The target is the pEK499-p136 HEPN domain-containing protein from Betaproteobacteria.

Target sequence: MKRPAQRGLPDQPGAFARQFVLDRLAGFEKDMGICLTPAPSKTRAGPTHAYFPALAACCGTLEYLSALYRGRINGVGWPDVARWAVRYLPQPDYGEDAVRVLVDAFRNAVAHRGIATGVWVDRNPGPDHGRRLTWKVLADSRRPSVRIVSEEGKLQSDPPWPCAYTHRVHIHLKSMSVDIREGAVQYAEDLLRETQLSDRFYGCMRQLYPQ

Starting nanobody, numbered sequentially along the chain: QVQLVESGGGPVEAGGSLRLSCAASGRTSSIYAMAWFRQAPGKEREFLSVLYEFVGYISIADSVKGRFTMSRDPAKITVYLQMNGLKPEDTAVYYCAARSLDRPLRYGNADGYDDWGQGTQVTVSS

Computed backbone of the complex, before any changes:
């Protein structure tokens, strides 16, 4: 016997929400596979990769999953991503500091301008205020996927003047993409089982697809 | 359904090397991860290594890191386990396993794998 559809919800809302997330995850996997396929380089020894599009895909996917998780599309900040990460990403690898740097330093630069800053100055109040971060993005499988390392130095060959840094952010794209995939799959399963999560998911659906 | 066939096991002397192979056939397009496990007599299955296809991610269990390595043939749906410096405690049945997208499970948990090979015996003599 066919159940009547509830107004503003599909038949089997948990199953739809689960499949919606899995469908977007399949797109993420395809994008990462393309970005991280080695390509020949005439200007570098050995193969090269689309490192910054790959990082942008990772950050954008984390933002989107966090928006669905909290029930609102607009205004995702690093605390929203941190809440999702506590539940769905390996800890302590994706603690608050790593998540804040990913969101504030890299998502904003890469997602909005298409380029990362050479050195990001941390303006957050507290013990990390004033640190100067540069990045090292790698197409490899090392763990932890995101590491912030004390390392003093200067960028010299790319900038018009030497630019000091005090820290380096190591990002290991293959392991990060697997972490995101596994977390997203678990979130999709939880949407099937937990009405609070499903309700928040549909809060976002009403913003994305107005009735 | 996916069929997995292991090969390359057998007797080997301590300190020796073996290379195990696992060939996948059938509905292989749904496979996103392939893994090696082993089971010694009277013990639970032990995770050894996993490969995630979509980015070529490989992870090796700490207990065998430095001695065992995992690889694949990019032209075939075949994964390998290279085992060096073998010890009598490595004696076990070695299994290949495959995951499809339907299971939201961490890669080290055997319950998350949908398809299993029949296993291949490795026996390391002292």
């Amino acid at each position: 016997m066919k159940r009547p559809a509830q107004r503003g919800l599909p038949d089997q809302p948990g199953a739809f929400a689960r499949q919606f997330v899995l469908d977007r995850l399949a797109g993420f996997e395809k994008d990462m596979g393309i970005c991280l396929t080695p390509a020949p380089s005439k200007t570098r020894a050995g193969p090269t990769h689309a490192y910054f599009p790959a990082l942008a895909a990772c950050c954008g996917t984390l933002e989107y999953l966090s928006a669905l998780y909290r029930g609102r599309i607009n205004g995702v900040g690093w605390p929203d991503v941190a809440r999702w990460a506590v539940r769905y990403l390996p800890q302590p690898d994706y603690g608050e500091d790593a998540v804040r740097v990913l969101v504030d330093a890299f998502r904003n630069a890469v997602a909005h301008r298409g380029i990362a800053t050479g050195v990001w100055v941390d303006r957050n109040p507290g013990p990390d205020h004033g640190r100067r971060l540069t990045w090292k993005v790698l197409a490899d499988s090392r763990r932890p996927s995101v590491r912030i390392v004390s390392e003093e130095g200067k960028l010299q060959s790319d900038p018009p003047w030497p630019c000091a840094y005090t820290h380096r952010v190591h990002i290991h794209l293959k392991s990060m993409s697997v972490d995101i995939r596994e977390g997203a799959v678990q979130y999709a399963e939880d949407l099937l089982r937990e009405t609070q999560l499903s309700d928040r998911f549909y809060g976002c659906m009403r913003q994305l697809y107005p009735q | 359904q996916v069929q997995l066939v292991e090969s390359g096991g057998g007797p080997v002397e301590a300190g020796g090397s073996l290379r195990l192979s696992c060939a996948a056939s059938g509905r292989t397009s749904s496979i996103y991860a392939m893994a090696w496990f082993r089971q010694a007599p009277g013990k639970e299955r032990e995770f050894l290594s996993v490969l995630y296809e979509f980015v070529g991610y490989i992870s090796i269990a700490d207990s065998v890191k430095g001695r065992f390595t995992m690889s694949r043939d990019p032209a075939k749906i075949t994964v390998y386990l290279q085992m060096n410096g073998l010890k009598p405690e490595d004696t076990a049945v070695y299994y290949c396993a495959a995951r499809s997208l339907d299971r939201p499970l961490r890669y080290g948990n055997a319950d998350g794998y949908d398809d299993w090979g029949q296993g291949t015996q490795v026996t390391v003599s002292s």

All structures and outcomes here come from computational prediction, not from measurement.

## Round 1: Y52V/A110P

The pair Y52V/A110P is predicted to boost binding and becomes the working design. In CDR2, Val52 keeps the tyrosine's contact with target Val178 but loses its packing and hydrogen bond with Glu182. Position 110 in CDR3 has no stable target contact before or after. Elsewhere, binder Ile58 gains a backbone hydrogen bond to target Ser141, while binder Asp102 and Pro104 settle against target Leu22 and Gln186, respectively. This round cannot assign the gain to either swap.

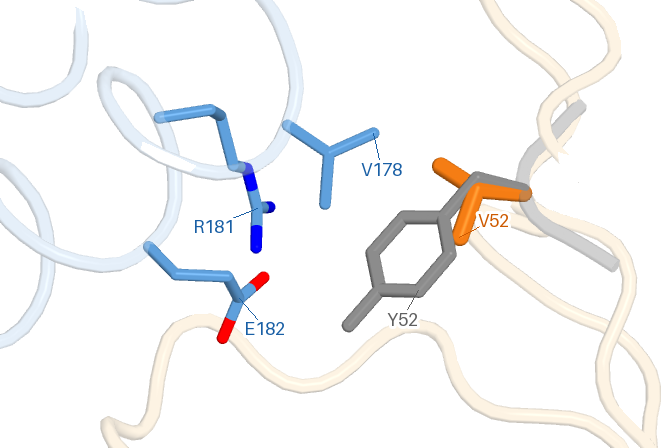
Y52V beside target Val178, Arg181 and Glu182, with the old side chain gray, the new one orange and target residues blue. Here and below, any dashes link polar atoms that lie close in one sampled model; the description keeps to bonds found in a majority of the models.

## Round 2: I58L

Computed binding goes down sharply with I58L. Ile58 in CDR2 has a backbone hydrogen bond to target Ser141, and the variant cannot be placed reliably on the target. Leucine offers the same backbone groups, so this contact does not explain the loss. Isoleucine's beta branching may help hold the local shape.

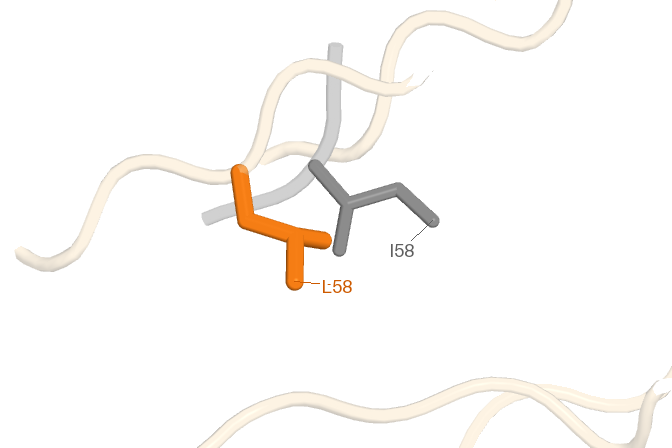
The I58L site, with no target residue close enough to be drawn.

## Round 3: V55T/Y57H

V55T/Y57H is predicted to be strongly deleterious. In the working design's CDR2, Val55 rests against target Met32, Leu36, Lys174 and Ser177. Binder Tyr57 lies along target Ser141, Arg143, Lys174, Ser175 and Val178, hydrogen bonding to Arg143. No dependable binding mode remains, perhaps because threonine puts a hydroxyl beside nonpolar side chains, or because histidine lacks tyrosine's reach.

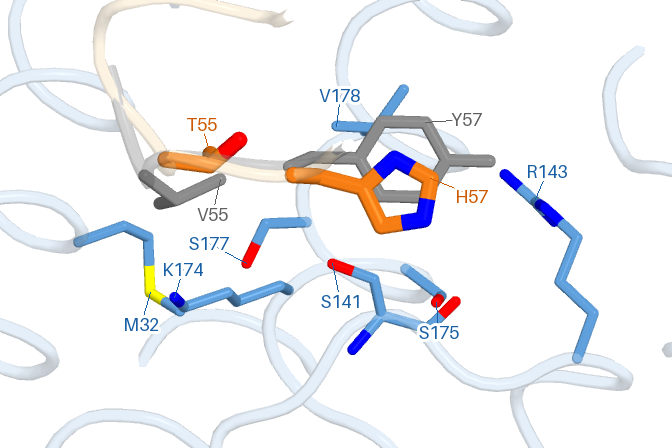
V55T/Y57H laid onto the earlier pose, with target Met32, Ser141, Arg143, Lys174, Ser175, Ser177 and Val178.

## Round 4: F54G/Y107Q

Together, F54G/Y107Q are predicted to diminish binding greatly. Phe54 in CDR2 sits among target Glu29, Met32, Ser177, Val178 and Arg181, and Tyr107 in CDR3 meets target Val178 and Glu182. Without the two rings, the binder's placement is uncertain. Lost packing is a likely cause, and glycine may also loosen CDR2.

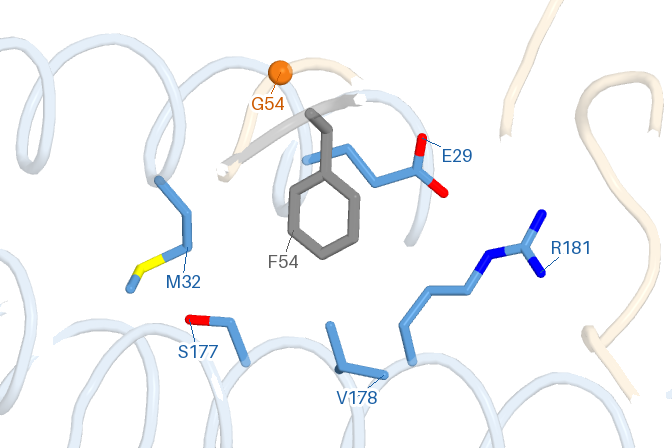
F54G laid onto the earlier pose, with target Glu29, Met32, Ser177, Val178 and Arg181.

## Round 5: Y57R

Y57R alone sends computed binding far down, leaving no well-defined complex. The swap removes the ring that lies against the target and the tyrosine's hydrogen bond to target Arg143. It also brings a positive charge to a site flanked by target Arg143 and Lys174, which probably suits a neutral aromatic residue better.

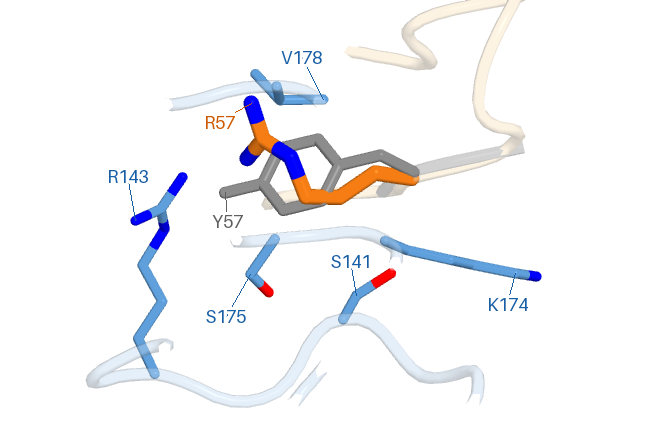
Y57R laid onto the earlier pose, with target Ser141, Arg143, Lys174, Ser175 and Val178.

## Round 6: Y32W/F54R

Y32W/F54R is predicted to be highly deleterious. Tyr32 in CDR1 leans on target Arg181 and Glu182 and hydrogen bonds to the latter, whereas the variant has no reliable orientation. Tryptophan is bulkier and lacks the hydroxyl, and Arg54 would replace a nonpolar ring with a charge near target Met32, Val178 and Arg181. Either swap could be responsible.

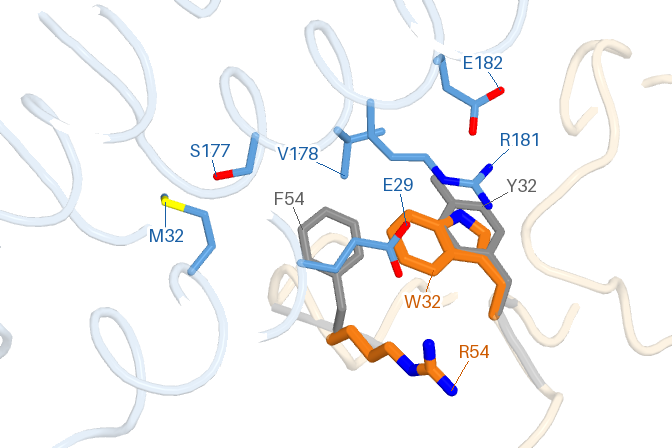
Y32W/F54R laid onto the earlier pose, with target Glu29, Met32, Ser177, Val178, Arg181 and Glu182.

## Round 7: V55I/D102S

With V55I/D102S, computed binding goes down steeply, and the bound arrangement becomes uncertain. In the working design, Asp102 in CDR3 forms a salt bridge with target Arg181, touches Leu22 and has a backbone hydrogen bond to Arg18. Serine cannot keep the charge pairing, while Ile55 adds bulk beside target Met32 and Leu36. Their separate effects are unresolved.

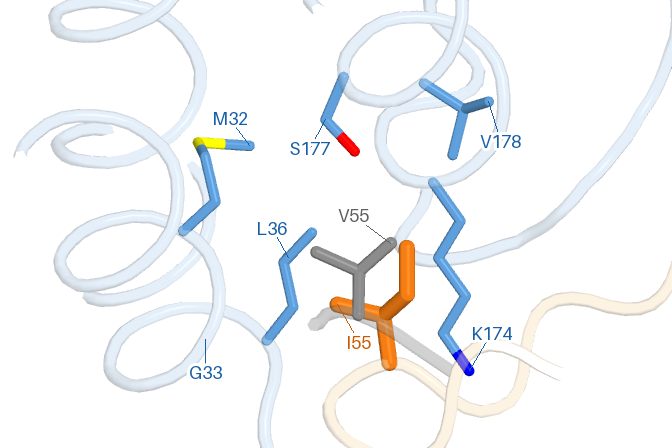
V55I with target Met32, Gly33, Leu36, Lys174, Ser177 and Val178.

## Round 8: Y32I/R103S

Y32I/R103S is predicted to diminish binding severely, and no convincing complex emerges. Isoleucine removes the ring and hydroxyl that binder Tyr32 presents to target Arg181 and Glu182. Arg103 in CDR3 only grazes target Val185 and Glu189, but losing its charge or its influence on the loop may also matter.

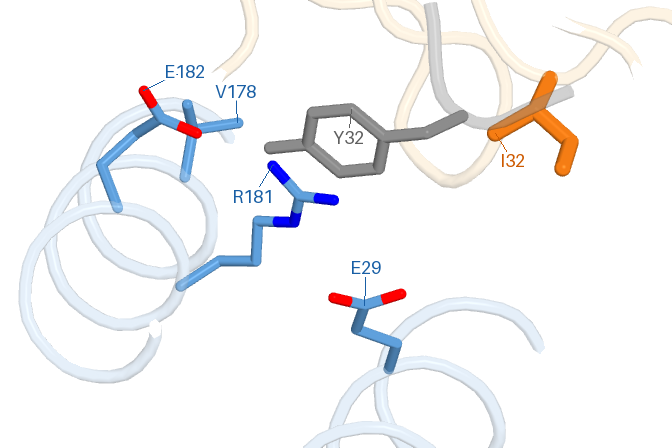
Y32I with target Glu29, Val178, Arg181 and Glu182.

## Round 9: Y57H/Y107L

The combination Y57H/Y107L is predicted to be strongly deleterious, with the binder's position left unresolved. His57 may be too short to reproduce the hydrogen bond to target Arg143, and Leu107 offers no flat ring to target Val178 and Glu182. Both histidine variants fare badly, although each carries a second swap.

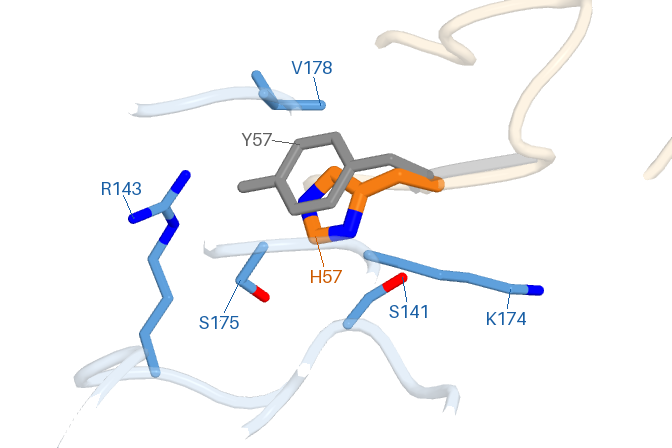
Y57H laid onto the earlier pose, with target Ser141, Arg143, Lys174, Ser175 and Val178.

## Round 10: Y32W/V55W

Computed binding goes down with Y32W/V55W. Trp32 has no lasting target contact, while Trp55 still meets target Met32, Leu36 and Lys174, trades Ser177 for Val178 and loses the backbone hydrogen bond to Lys174.

The binder shifts, possibly to accommodate the larger rings. Its Val52 leaves target Val178, and its Phe54 leaves target Glu29 and Met32. In CDR3, Arg103 gains a backbone hydrogen bond to target Arg181 and Pro104 reaches target Leu22, but Asp102 approaches the like charge of target Glu29.

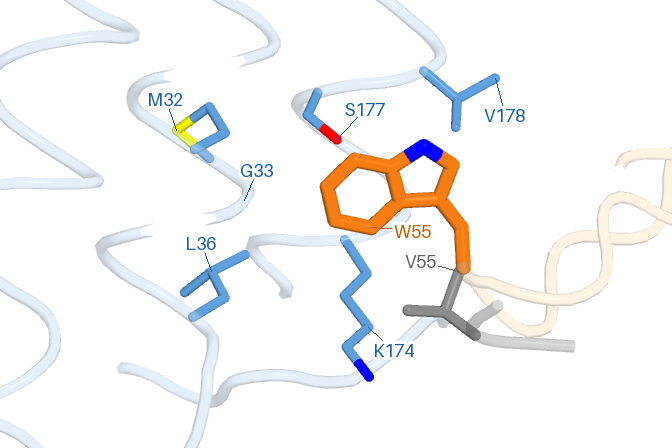
V55W with the old binder laid onto the new pose, beside target Met32, Gly33, Leu36, Lys174, Ser177 and Val178.

## Round 11: Y32T/Y107W

Y32T/Y107W is predicted to diminish binding greatly, and the variant finds no dependable placement. Thr32 is probably too short to replace tyrosine against target Arg181 and Glu182, while Trp107 may crowd target Val178 and Glu182. The pair does not show which matters more.

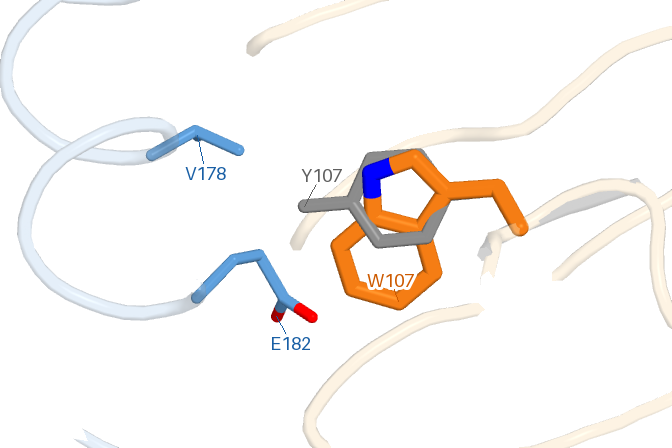
Y107W laid onto the earlier pose, with target Val178 and Glu182.

## Round 12: V52Y

The reversion V52Y is predicted to be beneficial and is carried forward. Where valine touches only target Val178, tyrosine also reaches Arg181 and restores the hydrogen bond to Glu182, which plausibly explains the gain.

The working design now differs from the start only by A110P, so the benefit in round 1 appears to come from the proline. Having no stable target contact, it may act by constraining CDR3.

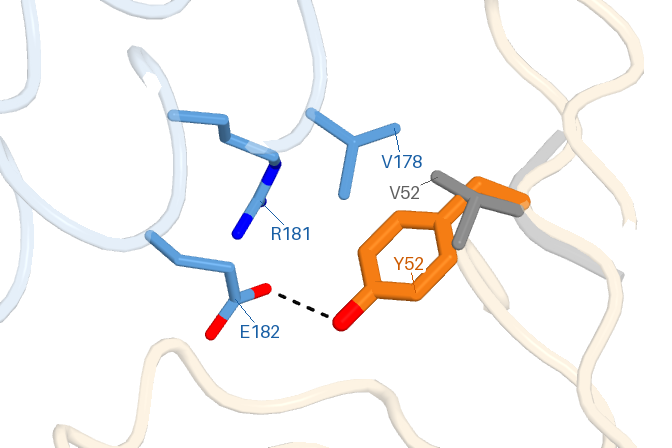
V52Y with target Val178, Arg181 and Glu182.

## Round 13: Y32I/D102S

Against the new working design, Y32I/D102S is predicted to be deleterious. Ile32 preserves the contact with target Arg181. Ser102 gives up the salt bridge to target Arg181 and the contact with Leu22, touching Val185 instead, and binder Pro104 parts from target Gln186. The missing charge pair is a plausible cost, though the swaps are not separated.

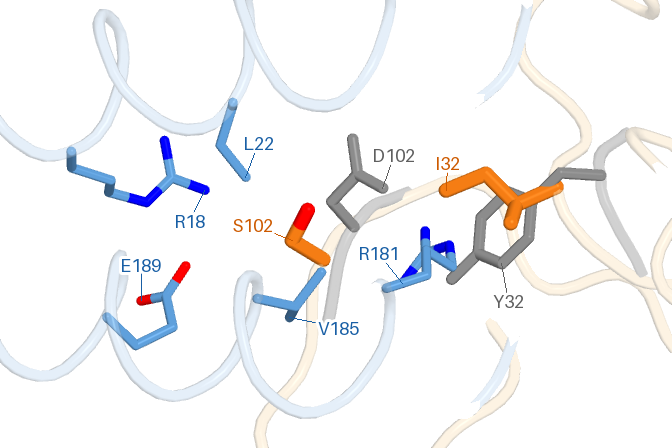
Y32I/D102S with target Arg18, Leu22, Arg181, Val185 and Glu189.

## Round 14: E53F/G112A

Computed binding goes up with E53F/G112A, and both swaps join the working design. Neither position 53 in CDR2 nor 112 in CDR3 holds a persistent target contact before or after, so contacts do not explain the gain. Removing a charge between binder Tyr52 and Phe54, or replacing a flexible glycine, could favor the bound loop shapes.

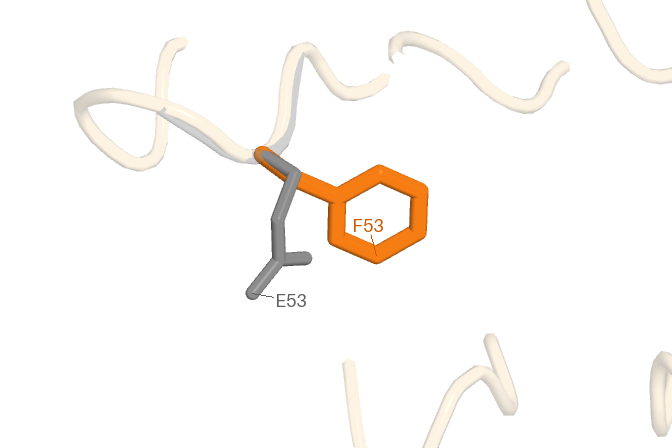
The E53F site, with no target residue close enough to be drawn.

## Round 15: Y32S/Y107K

Y32S/Y107K is predicted to be severely deleterious, leaving no trustworthy bound structure. Ser32 has little surface to offer target Arg181. Binder Tyr107 now only brushes target Arg143 and Val178, but a lysine there could be repelled by that arginine. Either change may contribute.

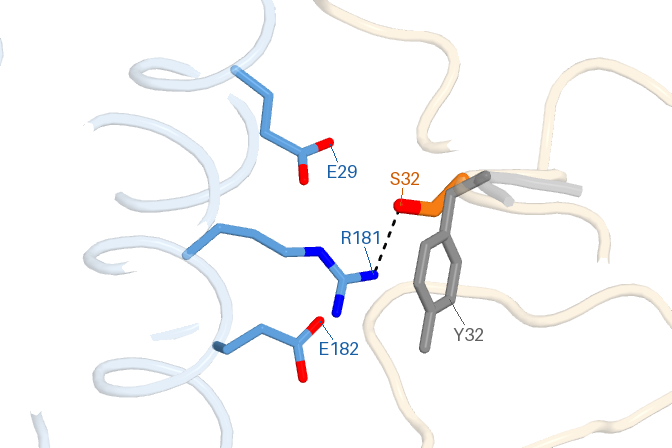
Y32S with target Glu29, Arg181 and Glu182.

## Round 16: Y32T

On its own, Y32T is predicted to diminish binding sharply. Thr32 loses the tyrosine's contact with target Arg181, which also loses its salt bridge to binder Asp102 and ends up near the like charge of binder Arg99. In CDR2, Tyr57 separates from target Lys174, and Ile58 loses its backbone hydrogen bond to target Ser141. Tyr32 therefore seems to support the interface well beyond its own contact.

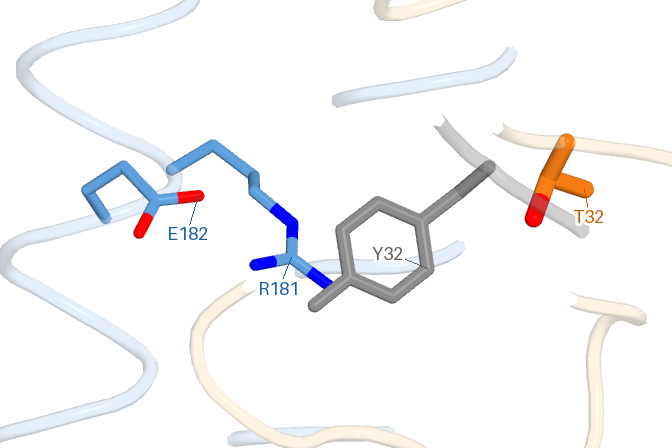
Y32T with target Arg181 and Glu182.

## Round 17: L105F

L105F is predicted to be neutral and is not kept. Leu105 in CDR3 skims target Glu182, and phenylalanine adds only a marginal contact with Gln186. Binder Asp102 gains contact with target Leu22, while binder Tyr52 and Pro104 lose packing against target Glu182 and Gln186, respectively. These small changes may offset one another.

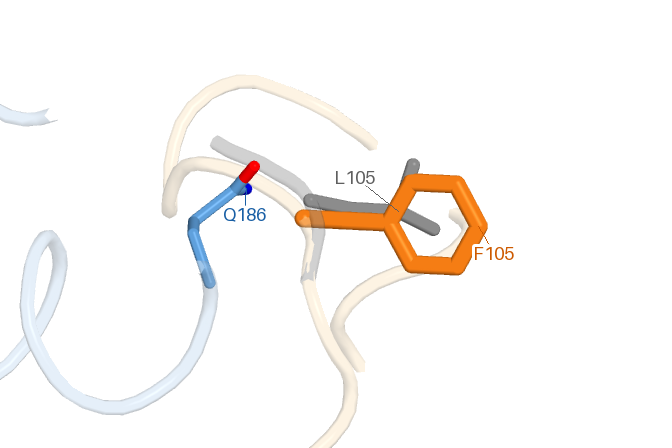
L105F with target Gln186.

## The final design and what the target favors

The best design is the working design from round 14, which carries E53F/A110P/G112A and is predicted to bind far better than the start, with a confidently modelled interface.

Final sequence: QVQLVESGGGPVEAGGSLRLSCAASGRTSSIYAMAWFRQAPGKEREFLSVLYFFVGYISIADSVKGRFTMSRDPAKITVYLQMNGLKPEDTAVYYCAARSLDRPLRYGNPDAYDDWGQGTQVTVSS

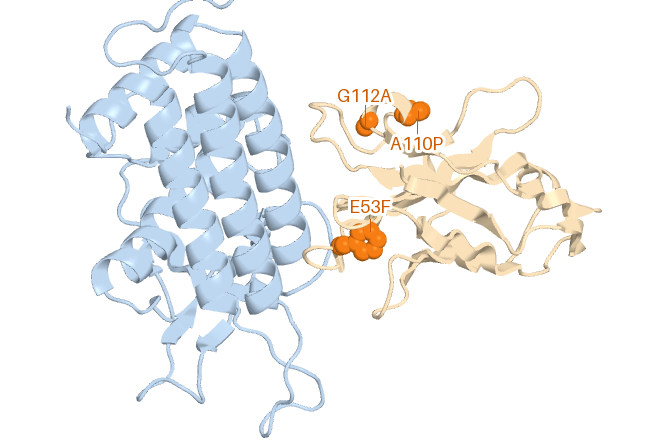
The whole final complex, with the target pale blue, the binder pale orange and the side chains of E53F/A110P/G112A as orange spheres.

The predictions favor an aromatic and nonpolar CDR2 against the target's helical surface from Lys174 to Glu182. Binder Tyr52 supplies a ring and a hydrogen bond to target Glu182, Phe54 spans target Met32, Val178 and Arg181, and Tyr57 reaches target Arg143. A compact Val55 suits target Met32 and Leu36, and isoleucine is preferred to leucine at binder position 58.

Around this core, they favor binder Tyr32 against target Arg181, along with complementary charges: binder Asp102 for target Arg181, and binder Arg99 for target Glu182. Binder Pro104 extends the interface to target Gln186 and Glu189.

The clearest swaps to avoid are Y32T, Y57R and I58L, each predicted to be strongly deleterious alone. Replacing binder Phe54, Val55, Asp102, Arg103 or Tyr107 also looks unfavorable, though that evidence comes only from paired swaps. Overall, the predictions favor keeping the contacting side chains and adjusting loop positions away from direct contact, as with Pro110 and the pairing of Phe53 with Ala112.